# A nanobody against the toxin RelG

The starting design was a nanobody set against a mostly helical face of the bacterial toxin RelG.

Target sequence: MPPAYRVVSTSHFARDYRTLIKRNPQVIPLIEAMIEALRQDPYNRTKQHRIKKLKGLKVGEGQWRIALGDYRIRYDIVGREVVLYTCKLRREAYRR

Starting nanobody, numbered sequentially along the chain: EVQLVESGGGLVQAGGSLRLSCVASGINASLDLMAWYRQPPGNERDWVATILDDDTYYADSVKGRFTVSRDNAKNTLYLQMNSLEPEDTATYYCWDLVNFIWGQGTLVTVSS

Computed backbone of the complex, before any changes:
């Protein structure tokens, strides 16, 4: 059984996250749920999460995206660490 | 490596009060962005309260009864719980939103 991943934040994620909490503290349980999913299954091996790998990006740019409700987290996977870059509302990103 | 240890739980009569503590330790331990959650028996975890710098936020079910505070000198987060009701019975956890670490929990039982 593989060990859980270590989740770490960047300064950009920390800023996004603080902004969202100040707007709507009900976002906290949604962020927790996404982080727990990434701790266990950041590659979405179970296919149980709204996770996509985005094309045309490099490690360091947030190649991956998880969504829950109206919120999205961009992240990368480096070894056994998940590095969080941004946390934004869905309508603040391009939607199709 | 950050660790969180909750304490102060126990059995209390309805209408009573308890103060929970969450002691943070380790390199990079910080109380700048912390939350309290609770898990009632047989149910999912529910958000209770968050402290972000000098601002505090509360779930509607506890607003006016619960107060979050901290003592940075002791690296300790507090949850003051007043006017307790049987529905407040749960295991209470603190959560470090900077390091994404949970404590082990402390059980609060509120009896009639």
């Amino acid at each position: 059984m593989p060990p859980a991943y270590r989740v770490v934040s960047t300064s950009h994620f920390a800023r996004d996250y603080r902004t969202l909490i100040k707007r709507n503290p009900q976002v906290i349980p949604l962020i927790e749920a996404m982080i727990e999913a990434l701790r266990q299954d950041p590659y979405n091996r179970t296919k149980q999460h709204r996770i996509k790998k985005l094309k045309g990006l490099k490690v360091g740019e947030g190649q991956w995206r998880i969504a829950l409700g109206d919120y999205r987290i961009r992240y990368d996977i480096v070894g056994r660490e998940v590095v969080l870059y941004t946390c934004k509302l869905r309508r603040e990103a391009y939607r199709r | 490596e950050v660790q969180l240890v909750e304490s102060g739980g126990g059995l209390v009569q309805a209408g009573g009060s308890l103060r929970l503590s969450c002691v943070a330790s380790g390199i990079n331990a910080s109380l700048d962005l912390m939350a309290w959650y609770r898990q009632p028996p047989g149910n999912e975890r529910d958000w209770v309260a968050t402290i972000l710098d000098d601002d505090t936020y509360y779930a509607d079910s506890v607003k006016g009864r619960f107060t979050v505070s901290r003592d940075n000198a002791k690296n300790t987060l507090y949850l003051q719980m007043n006017s307790l009701e049987p529905e407040d019975t749960a295991t209470y956890y603190c959560w470090d939103l900077v390091n994404f670490i949970w404590g082990q929990g402390t059980l609060v039982t509120v009896s009639s």

In CDR2, Thr50, Leu52 and Tyr57 covered the target's stretch from Arg18 to Ile28. Leu33 of CDR1 and Leu97 of CDR3 both rested on target Tyr17, while the binder's Phe100 lay against RelG's Val7, Val8, Ser9, Ile35 and Leu84. The framework contributed Trp47 and Trp102.

Structures and effects alike came from computation, not experiment. Each step altered the parent sequence, the best design up to that point.

## CDR1 and CDR3 around target Tyr17 and Ser9

Step 1 changed aspartate 32 to serine and leucine 97 to tryptophan, and scored above the starting design. Ser32 hydrogen-bonded to target Arg18, which the aspartate had only grazed. The larger ring of Trp97 reached beyond target Tyr17 to Phe13 and Ile35, plausibly filling that hydrophobic patch better. The pose shifted, giving the binder's Tyr37 a hydrogen bond to target Glu32 but bringing its Glu44 and Arg45 near like charges. Both replacements were carried forward.

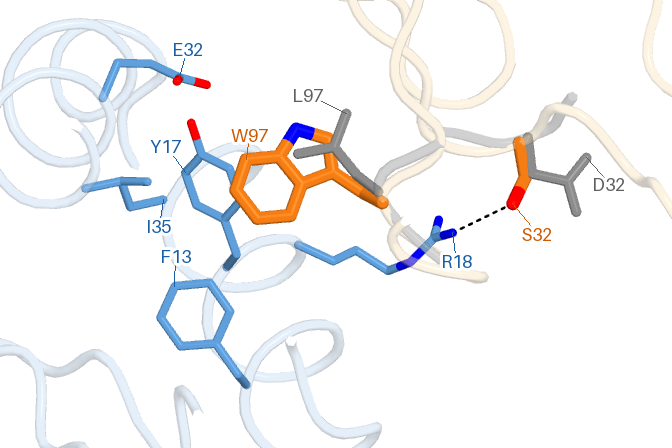
Leucine 97 to tryptophan and aspartate 32 to serine near target Phe13, Tyr17 and Arg18, with the old binder laid onto the new pose, old side chains gray, new ones orange and target residues blue. Throughout, dashed lines are the polar contacts of just the one model drawn; a bond that most other predictions lack is treated as absent in the text.

In step 2, aspartate 53 to glutamate with phenylalanine 100 to tyrosine scored far below the parent sequence. Asp53 had formed salt bridges with target Arg18 and Lys22, whereas the longer glutamate kept only the first. Tyr100 lost the phenylalanine's contact with target Ser9 and found no stable substitute. Either loss may have mattered.

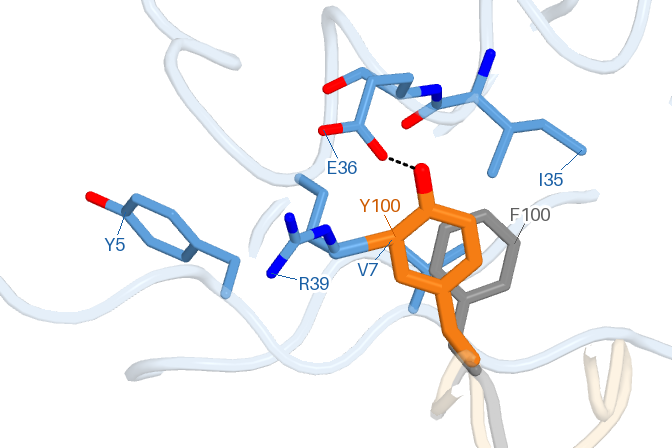
Phenylalanine 100 to tyrosine near target Val7, Ile35 and Arg39, with the old binder laid onto the new pose.

## CDR2 and its neighbors along target Arg18 to Ile28

Step 3, leucine 52 to tryptophan and phenylalanine 100 to valine, came in below the parent. In a shifted pose, Trp52 kept target Ile21 and Lys22 but traded Arg18 for Pro25, and the binder's Asp53 lost its salt bridge to Lys22. Val100 left target Ser9 and merely brushed Ala14. The bulky ring may have displaced CDR2.

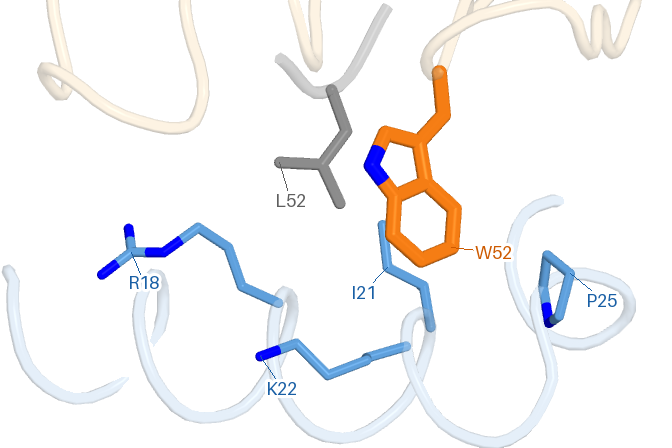
Leucine 52 to tryptophan beside target Arg18, Ile21, Lys22 and Pro25.

Leucine 33 to glutamate and leucine 52 to asparagine, in step 4, also scored below the parent. Glu33 turned a faint contact with target Arg18 into a salt bridge and packed against Tyr17. Asn52, however, hardly reached the target residues that leucine had covered, and the binder's Tyr37 lost its hydrogen bond as the pose moved. New polar contacts apparently did not make up for these losses.

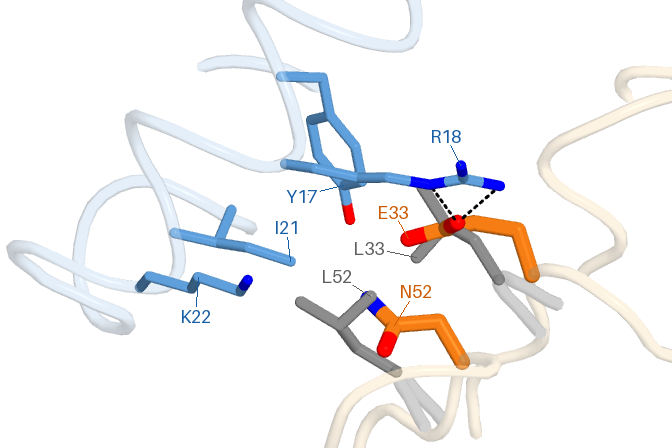
Leucine 52 to asparagine and leucine 33 to glutamate beside target Tyr17, Arg18, Ile21 and Lys22.

Step 5 paired leucine 33 to tyrosine with tyrosine 57 to asparagine and fell far below the parent. No reliable pose emerged, so the new contacts were unknown. Tyr57 had covered target Ile21, Pro25 and Ile28, a nonpolar surface that a small amide would probably suit poorly.

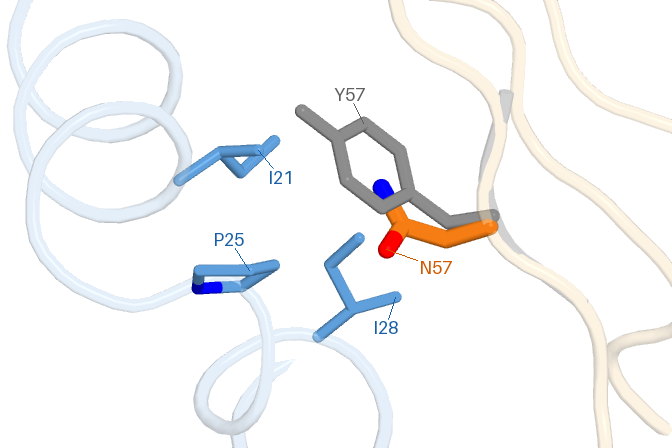
Tyrosine 57 to asparagine near target Ile21, Pro25 and Ile28, with the variant laid onto the earlier pose.

With leucine 52 to aspartate and tryptophan 97 to tyrosine, step 6 scored far below the parent. The binder could not be placed with confidence. One replacement put a charge where leucine had met target Ile21, and the other shrank the ring that had spanned target Phe13, Tyr17 and Ile35.

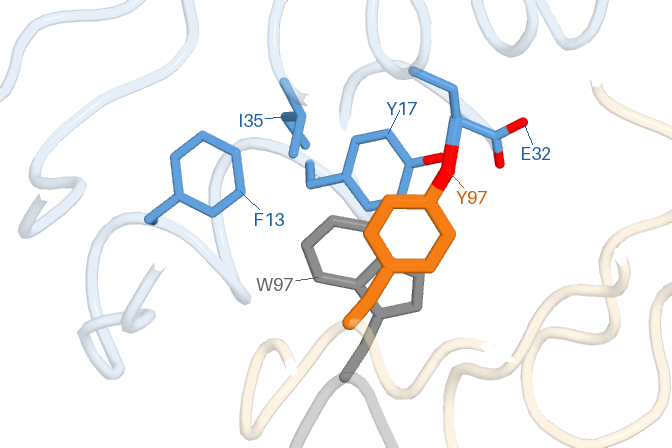
Tryptophan 97 to tyrosine beside target Phe13, Tyr17 and Ile35.

Step 7 introduced serine 32 to histidine and threonine 50 to phenylalanine, ending far below the parent. Its pose was uncertain. Ser32 had bonded to target Arg18 and Thr50 had touched target Ile28, and there may have been too little room for rings in place of these small side chains.

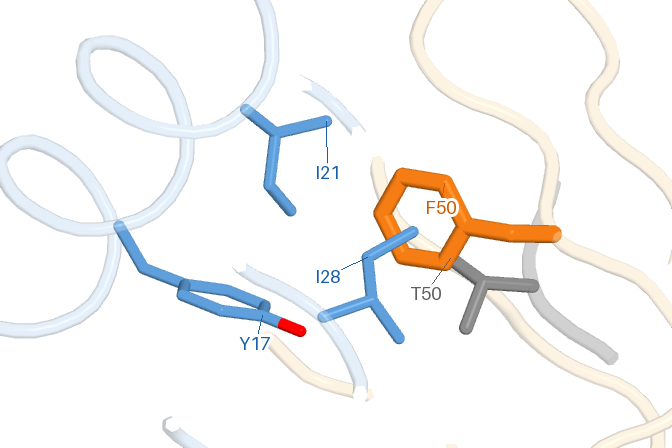
Threonine 50 to phenylalanine beside target Tyr17, Ile21 and Ile28.

Step 8, leucine 52 to tyrosine and aspartate 53 to tryptophan, likewise scored far below the parent. No dependable arrangement was found. The pair removed a negative charge that had complemented target Arg18 and Lys22, and may have crowded the space beside them.

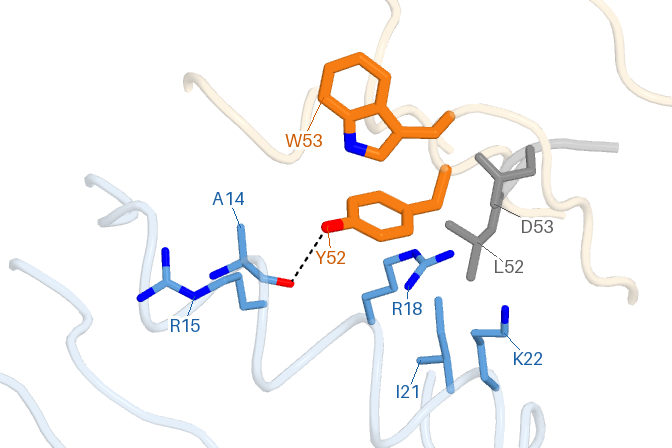
Leucine 52 to tyrosine and aspartate 53 to tryptophan near target Arg18, Ile21 and Lys22.

## Both flanks of the interface and the center between them

Tyrosine 57 to leucine and phenylalanine 100 to leucine put step 9 far below the parent. The aromatics had lain against target Ile21, Pro25 and Ile28 on one flank and Ser9 on the other. Both positions stayed hydrophobic, and with no trustworthy pose the contacts offered no explanation.

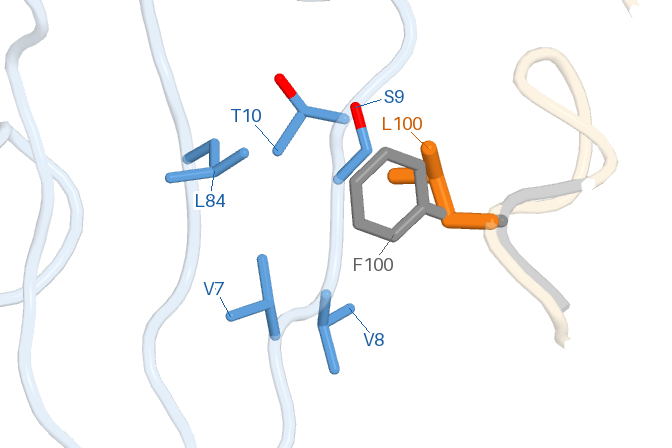
Phenylalanine 100 to leucine near target Val7, Ser9 and Leu84, with the variant laid onto the earlier pose.

In step 10, leucine 33 to valine and leucine 52 to alanine scored far below the parent. The model settled on no clear pose. Leu33 had only skimmed target Arg18 and Ile21, but Leu52 had packed against both and Lys22, so shortening the two likely left that surface poorly covered.

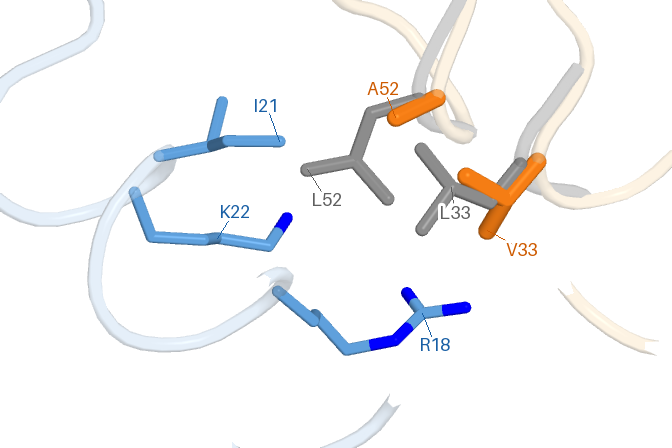
Leucine 52 to alanine and leucine 33 to valine near target Arg18, Ile21 and Lys22, with the variant laid onto the earlier pose.

Step 11 changed aspartate 53 to asparagine and phenylalanine 100 to asparagine, and landed far below the parent. Again the placement was unreliable. A neutral amide could not keep Asp53's salt bridges to target Arg18 and Lys22, though the loss of the ring at target Ser9 may also have counted.

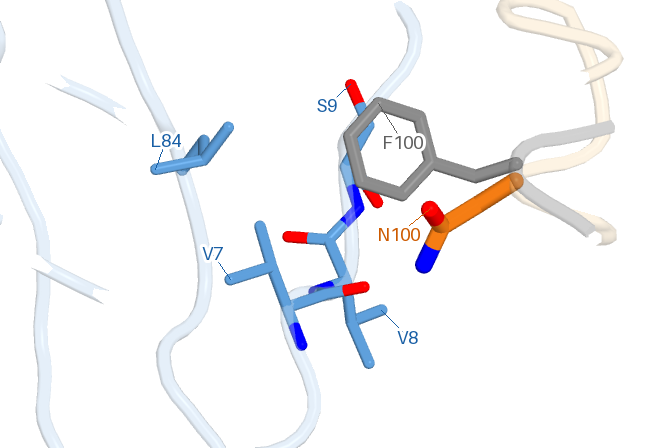
Phenylalanine 100 to asparagine near target Val7, Ser9 and Leu84, with the variant laid onto the earlier pose.

Leucine 33 to arginine with tryptophan 97 to leucine, step 12, scored far below the parent. There was no credible pose to inspect. Arginine would bring a like charge near target Arg18, while Leu97 in the starting design had met target Tyr17 without reaching Phe13 or Ile35.

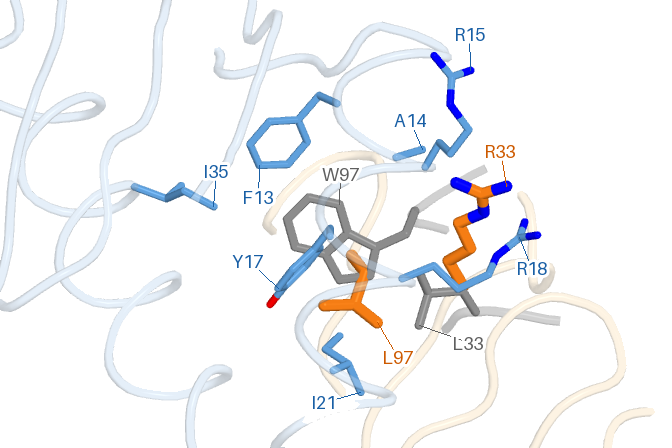
Tryptophan 97 to leucine and leucine 33 to arginine near target Phe13, Tyr17, Arg18 and Ile35.

Step 13 combined tyrosine 57 to valine with phenylalanine 100 to leucine and scored far above the parent. Val57 kept target Pro25 and Ile28, exchanging Ile21 for Pro29, and Leu100 stayed on target Ser9. The binder's Leu33 closed onto target Arg18 and Ile21, although its Leu52 and Asp53 lost their contacts with Arg18. This design differed from step 9 only at position 57, so valine clearly outdid leucine there, perhaps because its compact branch let the loop sit closer. It became the new parent sequence.

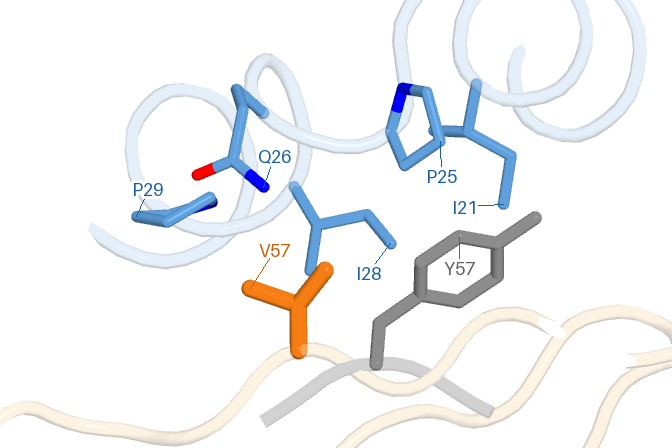
Tyrosine 57 to valine beside target Ile21, Pro25, Ile28 and Pro29.

## CDR1 and CDR3 at target Tyr17 and Arg18

Step 14, leucine 33 to tyrosine and tryptophan 97 to valine, dropped far below the new parent. Its position on the target was unresolved. Leu33 had been nestled against target Tyr17, Arg18 and Ile21, where a ring might not fit, and valine was probably too small to cover target Phe13, Ala14 and Tyr17 as Trp97 had.

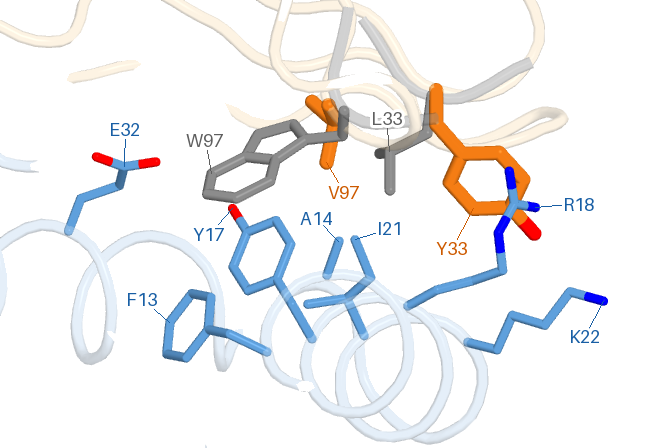
Tryptophan 97 to valine and leucine 33 to tyrosine near target Phe13, Tyr17 and Arg18, with the variant laid onto the earlier pose.

In step 15, serine 32 to aspartate and valine 98 to lysine scored far below the parent. Despite its opposite charge, Asp32 only grazed target Arg18, and the serine's hydrogen bond was gone. Lys98 made no lasting contact and added a positive charge where valine had lightly touched the same arginine.

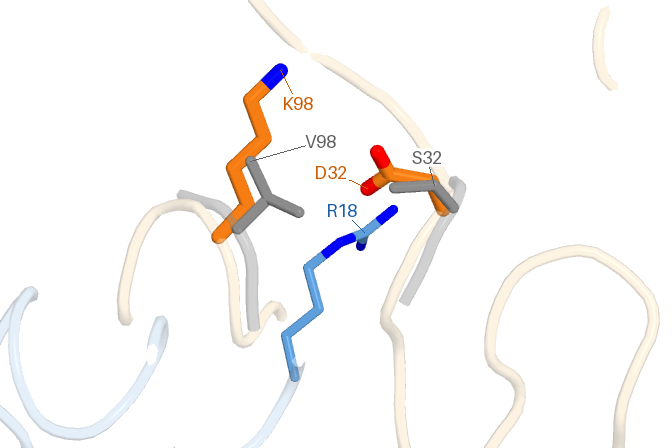
Serine 32 to aspartate and valine 98 to lysine beside target Arg18.

## Around target Pro25, Ile21 and Ser9

Leucine 33 to isoleucine and valine 57 to proline left step 16 far below the parent. No firm pose was predicted. Isoleucine's different branching may have disturbed the fit at target Tyr17, Arg18 and Ile21, and proline may have distorted the binder's backbone facing target Pro25, Ile28 and Pro29.

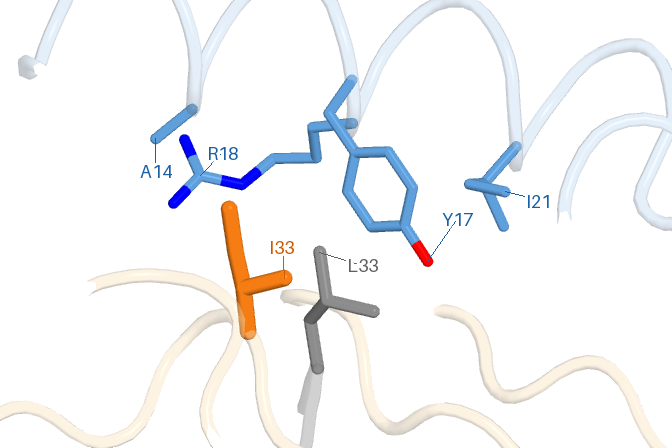
Leucine 33 to isoleucine beside target Tyr17, Arg18 and Ile21.

Step 17 changed aspartate 55 to glycine and valine 57 to leucine, and scored far below the parent. Glycine gave up the aspartate's packing on target Pro25, and Leu57 retained only Ile28 of valine's partners. Both thus withdrew from Pro25, and the result agreed with the earlier preference for valine over leucine.

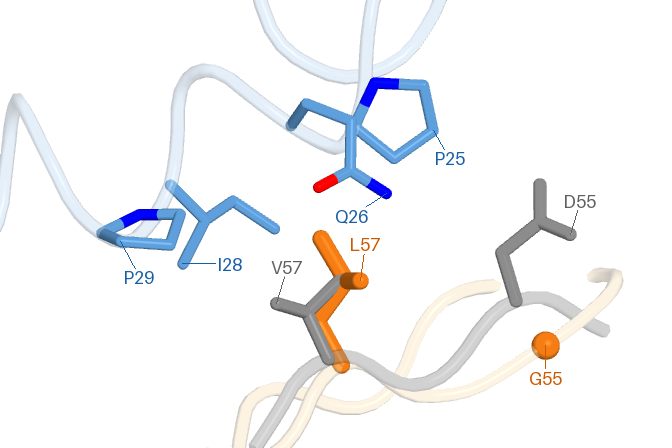
Valine 57 to leucine and aspartate 55 to glycine beside target Pro25, Ile28 and Pro29.

Step 18, aspartate 55 to isoleucine and leucine 100 to serine, scored above the parent. Ile55 extended the contact from target Pro25 to Ile21, putting a hydrocarbon side chain against nonpolar partners. Ser100 kept the packing on target Ser9 and added a hydrogen bond to its backbone, while the binder's Trp97 gained a backbone hydrogen bond to Ser9. On the binder, Leu52 regained target Arg18 as Leu33 let go of Arg18 and Ile21. Both replacements were kept, and their separate contributions were unknown.

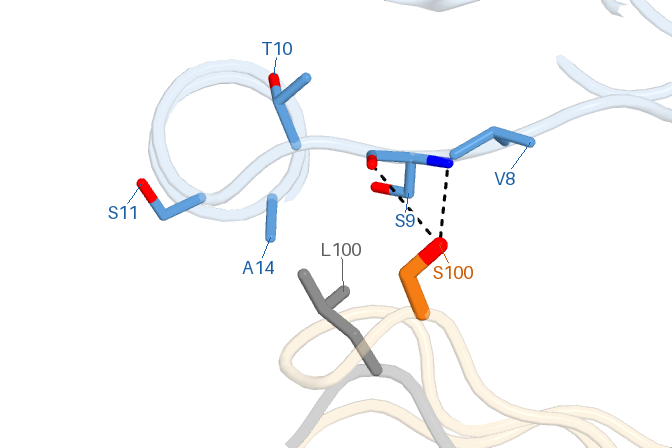
Leucine 100 to serine beside target Val8, Ser9 and Thr10.

## The whole interface

The best design came from step 18 and carried Ser32, Ile55, Val57, Trp97 and Ser100. It scored far above the start, with a confidently predicted interface.

Final sequence: EVQLVESGGGLVQAGGSLRLSCVASGINASLSLMAWYRQPPGNERDWVATILDDITVYADSVKGRFTVSRDNAKNTLYLQMNSLEPEDTATYYCWDWVNSIWGQGTLVTVSS

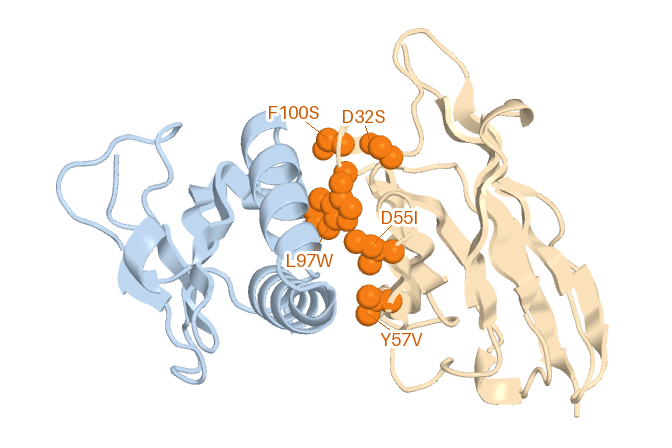
The final complex, with RelG pale blue, the nanobody pale orange and side chains that differ from the start as orange spheres.

The predictions favored a large aromatic at binder position 97, where tryptophan spanned target Ser9, Phe13, Tyr17, Ile35 and Leu84. Along the target stretch from Arg18 to Pro29 they favored modest, mostly aliphatic side chains: Thr50, Leu52, Ile55 and Val57, with Leu33 nearby on target Tyr17. Small hydroxyl side chains suited the edges, with Ser32 bonding to target Arg18 and Ser100 to the backbone of target Ser9. The framework completed the interface through Trp47 on target Ile28, Pro29 and Glu32, and hydrogen bonds from Tyr37 to target Glu32 and from Arg45 to target Arg39.

The predictions disfavored designs that shrank Trp97, replaced Leu33, Leu52 or Asp53, put rings at positions 32 and 50, or added positive charge near target Arg18. Since replacements always came in pairs, these cautions were less certain than the directly compared preference for valine over leucine at position 57.